# A helical minibinder against a Collinsella plasmid stabilization protein

The binder covered a mixed surface of helices, strands and loops on a plasmid stabilization protein from Collinsella sp. An2, where exposed aromatic and aliphatic side chains lay among charged ones. All structures and effects described here are predictions from a structural model, plausible but untested by experiment.

Target sequence: MPCVWKRRVPSCIAPLQLRKPILRRAVSCLPGMPSVRRASVMAANVYLTQTALRERDHILSYLAESVGNVSAAASVLDDLDRLIEVLEAFPLSYRVSEDEALAARELRVAPCGRYLVLYRVIGDDVYLEHMFHGSQDYARLV

Starting binder, 77 residues: SRRRWFRAYDEAMRGLIDEIRELLREIPDPELRKEYEKLKNLKAQLPEDDFDAYSEVFTGIAELLLKAAEEVAAQQQ

Predicted structure:
């Protein structure tokens, strides 16, 4: 959880931290915005669970090391950054899954490039809980 | 699982498009509205089995949403 890793691992976390304050300031500083509350709710804090971090790191390692495609790994990070930015401003943008098993856990499914991120909203916080390739039977895996 | 993938993207794009529409009602920006209409047309023409096309159009829609939200925030002051 803390940045006790080599510098390269903290760089994946540092962009998330830097973007969060900027997006929060842009959205949360909208005075008298009741007309956009459904589209632009109050800024949310976005957290990745240990499981989501592990799954993200596995994907990145597979792409960069096993496949040897650093560009694909970089694209995954860009897609994830964009998703986090959307969720910080619009945490309810993706509906609870229509899959019965996922819906019972109030899990929402968000596209992230060729991957899907499963997340949950609890109060004002967003928890990214899983990251799977879109071809996986992710409802069975959770 | 391929059906779940396309359904997830389709539902996500519909949701984001609705949010953009609400934001654009607050701002008179013809360039953003032009981009909005372009992305809606691209979504309507997405081939059923082209994962890359779905991802690319979704990315454009998500980027437009963030841009529109930023402009609304700027116009509030």

The binder met this surface mainly through its first and third helices. Each candidate was made from the working design, the best obtained up to that point, and compared with it.

## Glu63Leu

Binder Glu63, in the third helix, lay against target Arg82 and formed a salt bridge with it. The Glu63Leu variant's predicted affinity decreased. The model could not place this candidate reliably, but leucine cannot pair with a positive charge, so the missing bridge was a likely cause.

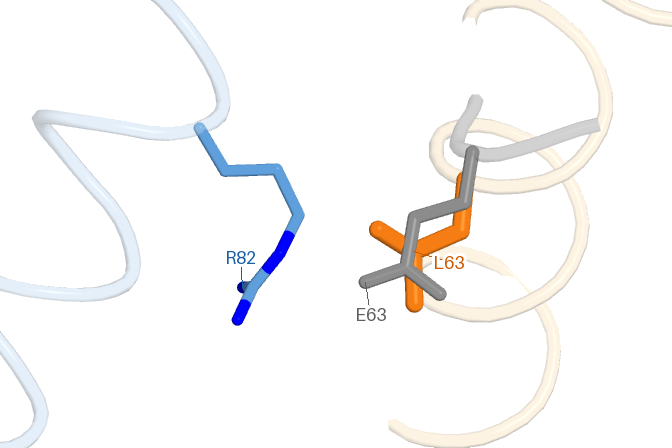
Glu63Leu beside target Arg82, with the old side chain gray, the new one orange and target residues blue. Only one of the repeated predictions is pictured each time, with dashes for its possible hydrogen bonds; a bond that most other predictions lack is treated as absent in the text.

## Leu65His

Binder Leu65 rested on target Phe90. Predicted affinity was compromised by Leu65His, and the binding mode became uncertain. A polar imidazole was probably a poorer neighbor for the phenyl ring than leucine.

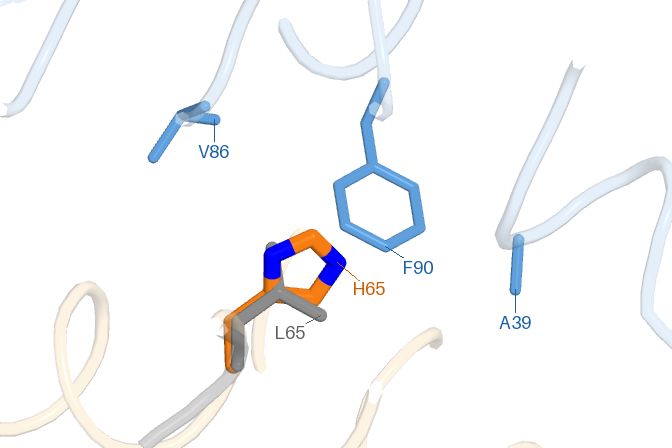
Leu65His, overlaid on the earlier pose, with target Ala39, Val86 and Phe90.

## Arg14Glu

Binder Arg14, in the first helix, had no lasting contact with the target. In terms of predicted binding, Arg14Glu was an improvement, and it entered the working design. Glutamate made no steady contact either, although the binder shifted and its Arg4 left target Tyr138. The contacts did not explain the gain; a more negative binder may have suited this arginine-rich target.

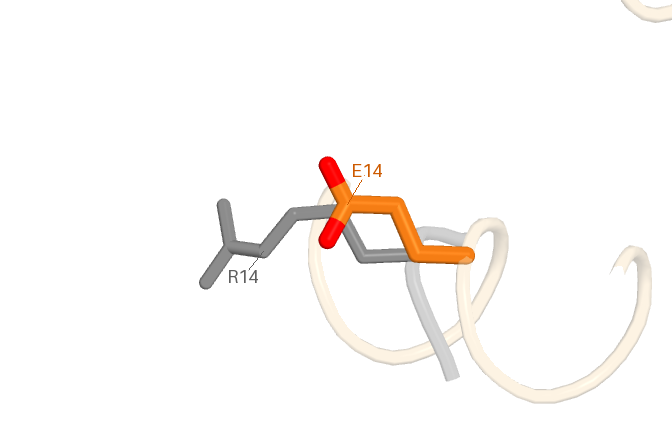
Arg14Glu, with no target residue near enough to be drawn.

## Thr59Asn

Binder Thr59 sat in the third helix, where it had initially touched target Arg82. Computationally, the Thr59Asn binder bound comparably to the working design and was not retained. Asparagine lay against Arg82 and hydrogen-bonded to it, a bond that perhaps only repaid the cost of displacing water.

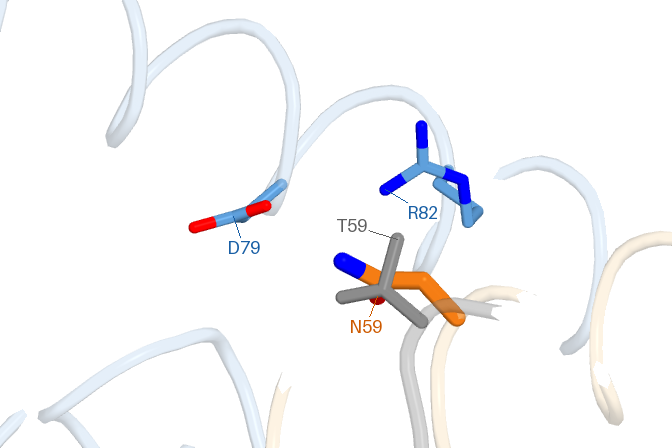
Thr59Asn with target Asp79 and Arg82.

## Phe51Arg/Glu63Lys

Binder Phe51 had no steady partner in the working design, while Glu63 still paired with target Arg82. The double variant's predicted affinity fell sharply, and no dependable pose emerged. Lysine would bring a like charge to Arg82, and the new arginine could do the same near target Arg114, but their contributions were not separated.

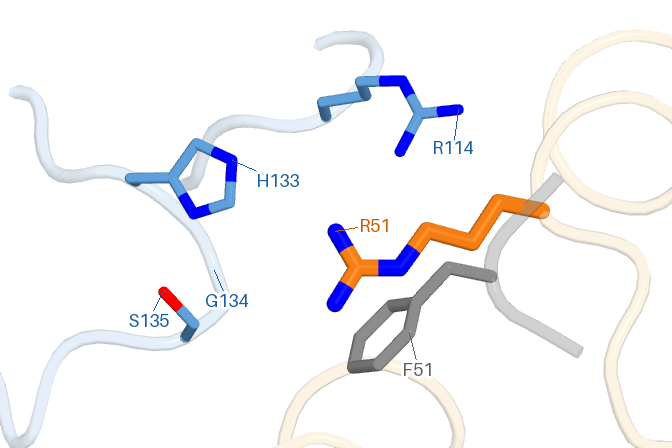
Phe51Arg with target Arg114, His133, Gly134 and Ser135.

## Ala69Leu/Ala73Ser

Late in the binder's third helix, Ala69 lacked a steady contact and Ala73 only grazed target Leu23. Modelled affinity was severely compromised by the pair, leaving the docking unresolved. Leucine may have been too large for the available space, though serine could also have weakened the helix.

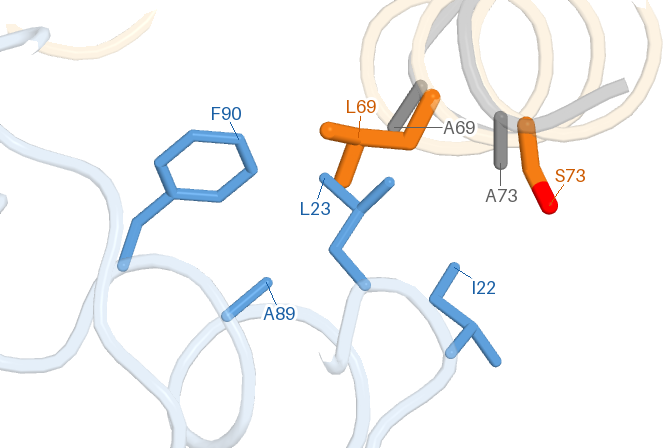
Ala69Leu/Ala73Ser, overlaid on the earlier pose, with target Ile22, Leu23, Ala89 and Phe90.

## Tyr9His

Binder Tyr9 lay against target Pro111 and Leu116 and hydrogen-bonded to the backbone of Gly113 and Tyr115. For predicted binding, Tyr9His was a step backward. Its placement was uncertain, but the shorter histidine probably could not both cover the nonpolar residues and reach the backbone.

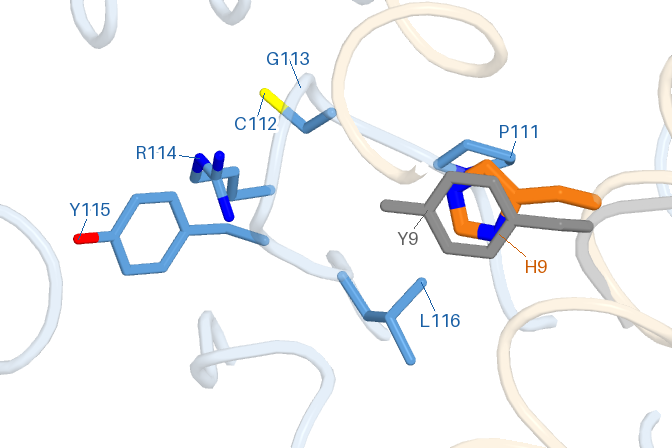
Tyr9His with the target segment from Pro111 to Leu116.

## Leu66Tyr

Binder Leu66 fitted against Glu85 and Val86 on a target helix. Computationally, the Leu66Tyr binder compared very unfavorably with the working design and found no well-defined position. The long, rigid ring probably crowded a close meeting of helices.

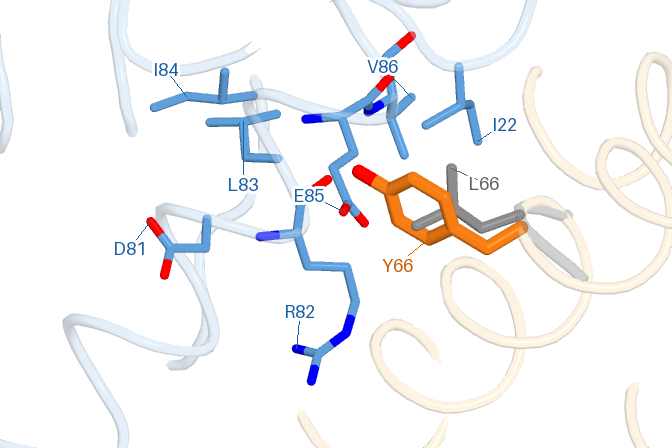
Leu66Tyr, overlaid on the earlier pose, with target Ile22 and Asp81 through Val86.

## Leu16Phe

Binder Leu16, in the first helix, touched target Tyr94. The Leu16Phe variant's expected affinity decreased. With no trustworthy pose to inspect, the cause remained open, although greater bulk may have outweighed any benefit of pairing aromatic rings.

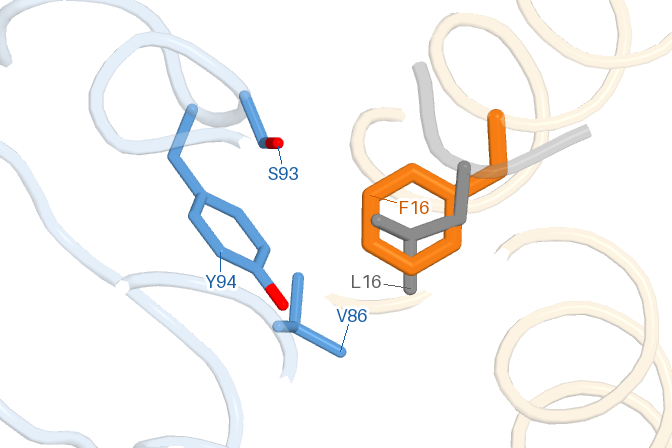
Leu16Phe with target Val86, Ser93 and Tyr94.

## Ala12Val/Leu66Tyr

Binder Ala12 nestled against target Tyr94 and Pro111, and Leu66 against Glu85 and Val86. Predicted affinity was badly compromised by the combination, and the arrangement of the complex was unclear. Leu66Tyr alone had produced a large loss, so this showed only that Ala12Val did not rescue it.

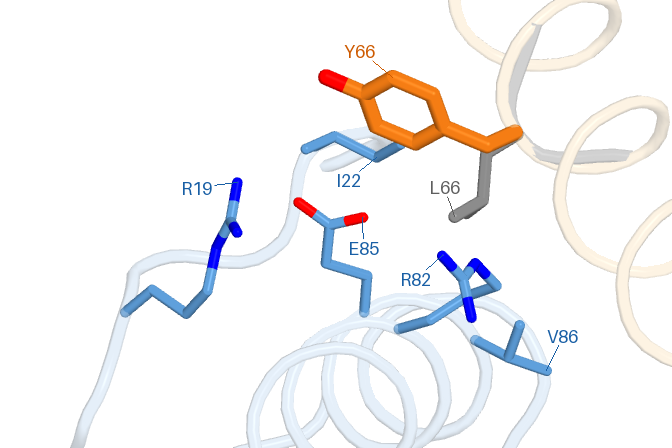
Leu66Tyr in this double variant, overlaid on the earlier pose, with target Arg19, Ile22, Arg82, Glu85 and Val86.

## Phe51Tyr/Phe58Glu

Binder Phe51 was without a regular contact, whereas Phe58 covered target Tyr94 and Pro111. In predicted binding, this pair was a long step backward, and the model settled on no clear pose. Exchanging a ring for a charge against those largely nonpolar residues was a plausible cause, though Phe51Tyr was never tried alone.

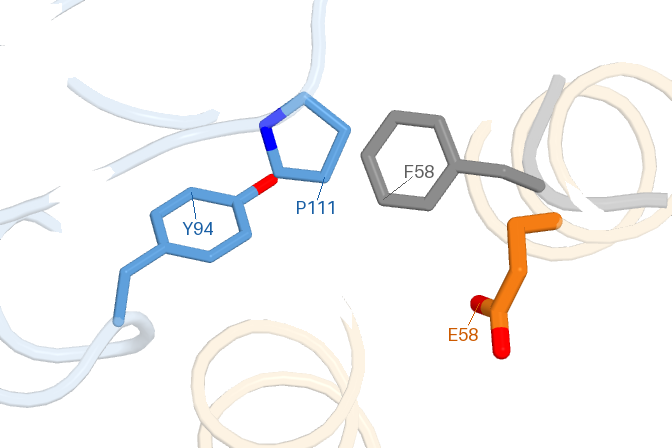
Phe58Glu, overlaid on the earlier pose, with target Tyr94 and Pro111.

## Phe58Tyr/Leu66Val

This candidate altered binder Phe58, on target Tyr94 and Pro111, together with Leu66, on Glu85 and Val86. Computationally, it bound far less favorably than the working design and could not be positioned with assurance. The added hydroxyl may have lacked room, or the shorter valine may have left a gap; either replacement could have been responsible.

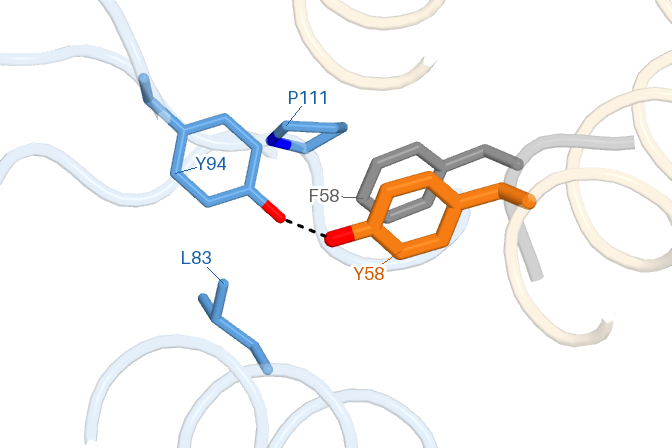
Phe58Tyr with target Leu83, Tyr94 and Pro111.

## Arg4Phe/Glu26Trp

At opposite ends of the binder's first helix, Arg4 formed a salt bridge with target Asp99 and Glu26 brushed target Arg25. The variant's predicted affinity increased, and both replacements were carried forward. The binder shifted, with Phe4 settling among target Leu102, Val109, Leu116, Phe132 and Tyr138 and binder Ala8 meeting Leu116. Trp26 had no steady contact. Covering that hydrophobic patch offered a likely explanation, although neither replacement was tested separately.

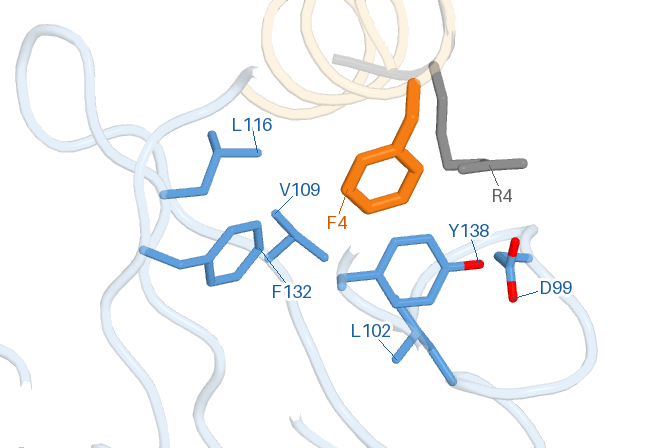
Arg4Phe, with the old binder overlaid on the new pose, among target Asp99, Leu102, Val109, Leu116, Phe132 and Tyr138.

## Gln76Leu

Binder Gln76, near the end of the third helix, made no persistent contact. Predicted affinity was essentially unaltered by Gln76Leu, which was set aside. Leucine reached target Ala26 and Cys29, and binder Trp26 met target Pro31, but binder Asp18 lost a salt bridge to target Arg95. These changes may have offset one another.

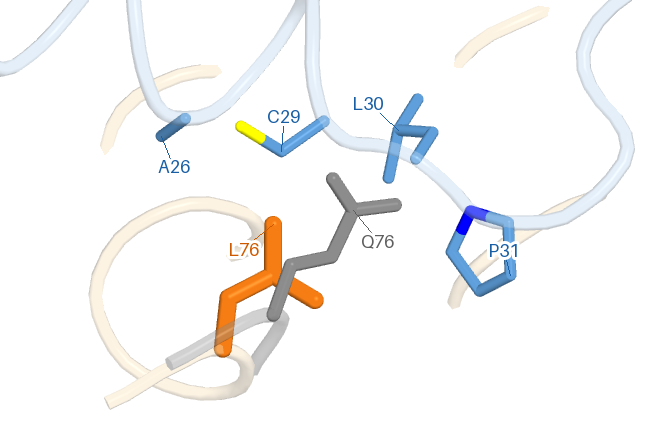
Gln76Leu, with the old binder overlaid on the new pose, beside target Ala26, Cys29, Leu30 and Pro31.

## Phe58His

Binder Phe58 still lay on target Tyr94 and Pro111. In terms of predicted binding, Phe58His was a large improvement, and it joined the working design. Histidine kept the contact with Pro111 and hydrogen-bonded to Tyr94, suggesting that the site suited a compact ring with a well-placed polar atom.

Other contacts moved too. Binder Tyr9 gained a bond to the backbone of target Tyr115, and binder Phe51 reached target His133. Binder Phe4 left target Val109 and Leu116 and met Asp137, while binder Trp5 also left Leu116.

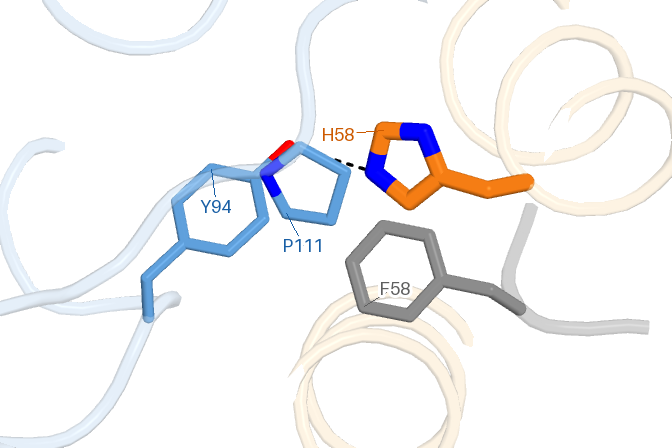
Phe58His with target Tyr94 and Pro111.

## Phe51Ala/Ala68Val

Binder Phe51 now touched target Arg114, His133 and Gly134, while Ala68 had no steady partner. Computationally, the double variant bound comparably to the working design, which was kept. Ala51 retained only Arg114, Val68 gained no contact, and binder Tyr9 lost its bond to target Tyr115. The ring at position 51 thus seemed dispensable, unless valine compensated for it.

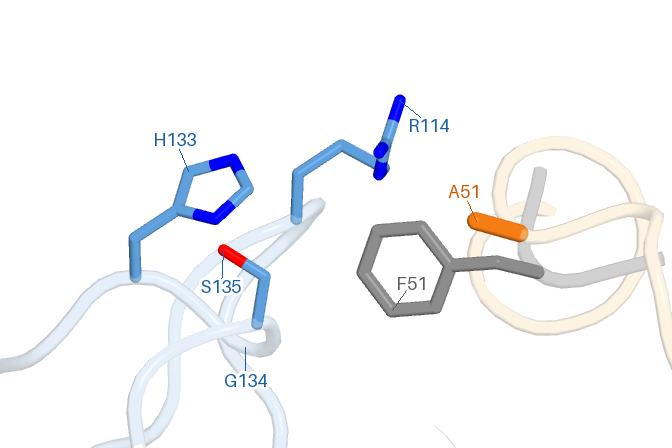
Phe51Ala with target Arg114, His133, Gly134 and Ser135.

## Phe4Lys/Glu19Arg

Binder Phe4 rested on target Gln136 and Asp137. Binder Glu19 formed a salt bridge with target Arg37, hydrogen-bonded to Ser93 and touched Phe90. The variant's predicted affinity decreased. Lys4 gained salt bridges to target Asp99 and Asp137, but Arg19 kept only Phe90, and binder Arg7 lost its bridge to target Glu98. Reversing the charge beside Arg37 was a likely cost, though losing the phenyl ring may also have mattered.

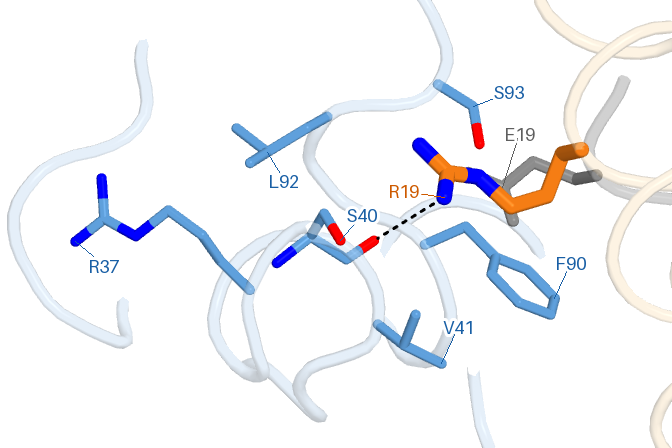
Glu19Arg with target Arg37, Ser40, Val41, Phe90, Leu92 and Ser93.

## Trp5Phe

Binder Trp5 lay against target Gly134. Modelled affinity was compromised by Trp5Phe. Phenylalanine touched target Arg114 and Leu116 as well as Gly134, yet binder Tyr9 lost its bond to Tyr115, binder Glu22 left target Arg37, and binder Phe51 left target His133. Binder Glu70 also approached the like charge of target Glu85. The larger indole may have helped to seat both helices.

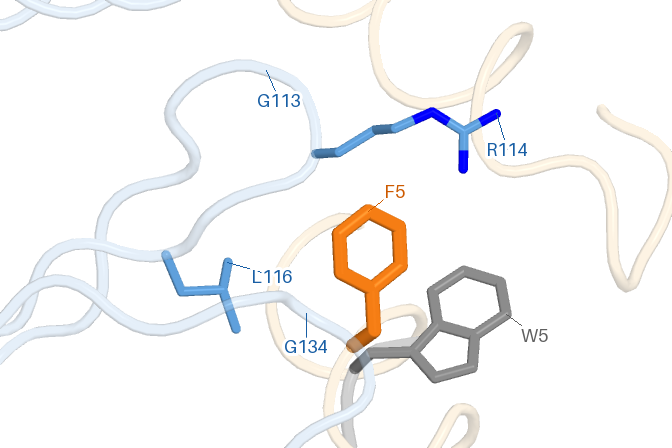
Trp5Phe with target Gly113, Arg114, Leu116 and Gly134.

## Ala8Val

Binder Ala8 touched target Leu116. In predicted binding, Ala8Val was neither a gain nor a loss, and it was not adopted. Valine met target Val109 and Pro111 instead, and binder Trp5 regained Leu116, but binder Phe4 and Phe51 lost contacts along the target's His133 to Asp137 stretch. The extra bulk apparently redistributed contacts without net benefit.

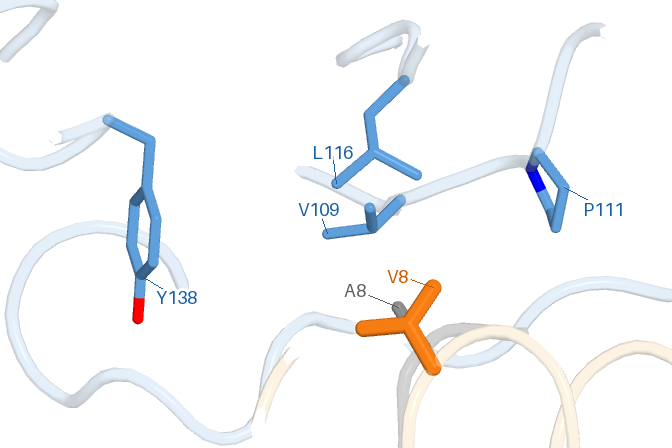
Ala8Val with target Val109, Pro111, Leu116 and Tyr138.

## The resulting design

The best design carried Arg4Phe, Arg14Glu, Glu26Trp and Phe58His. It was predicted to bind far better than the starting binder, through a confidently modelled interface.

Final sequence: SRRFWFRAYDEAMEGLIDEIRELLRWIPDPELRKEYEKLKNLKAQLPEDDFDAYSEVHTGIAELLLKAAEEVAAQQQ

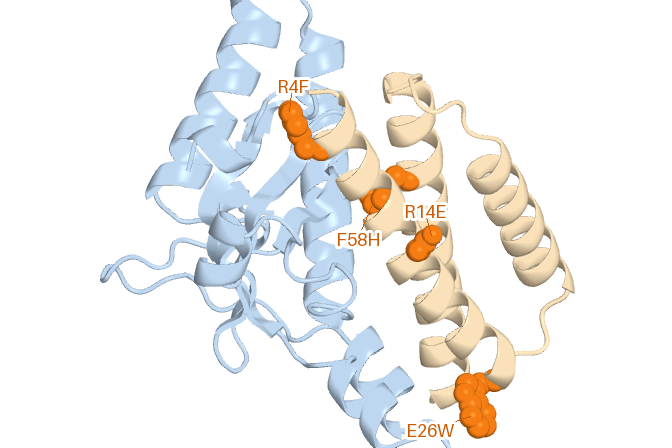
The final complex, with the target pale blue, the binder pale orange and the replaced side chains as orange spheres.

## What the predictions favored

The interface centered on target Tyr94 and Pro111. Here the predictions favored histidine at binder position 58, combining ring contact with a hydrogen bond, and tyrosine at 9, reaching the target backbone. Leucine was preferred to phenylalanine at 16 and tryptophan to phenylalanine at 5, while either alanine or valine served at 8.

Against target Val86 and Phe90, the predictions favored leucines at binder positions 65 and 66. Acidic side chains suited the target's arginines, with binder Glu63 facing Arg82 and, less directly tested, Glu19 facing Arg37. Phe4, Trp26 and Ala69 were supported only by combined replacements, and Glu14 helped without a steady contact. Positions 59 and 76, and probably 51, were more tolerant.

The changes to avoid were loss of the acid at 63, histidine at 9 or 65, and bulky aromatics at 16 or 66. Positive charges facing target arginines also appeared only in candidates predicted to bind less well.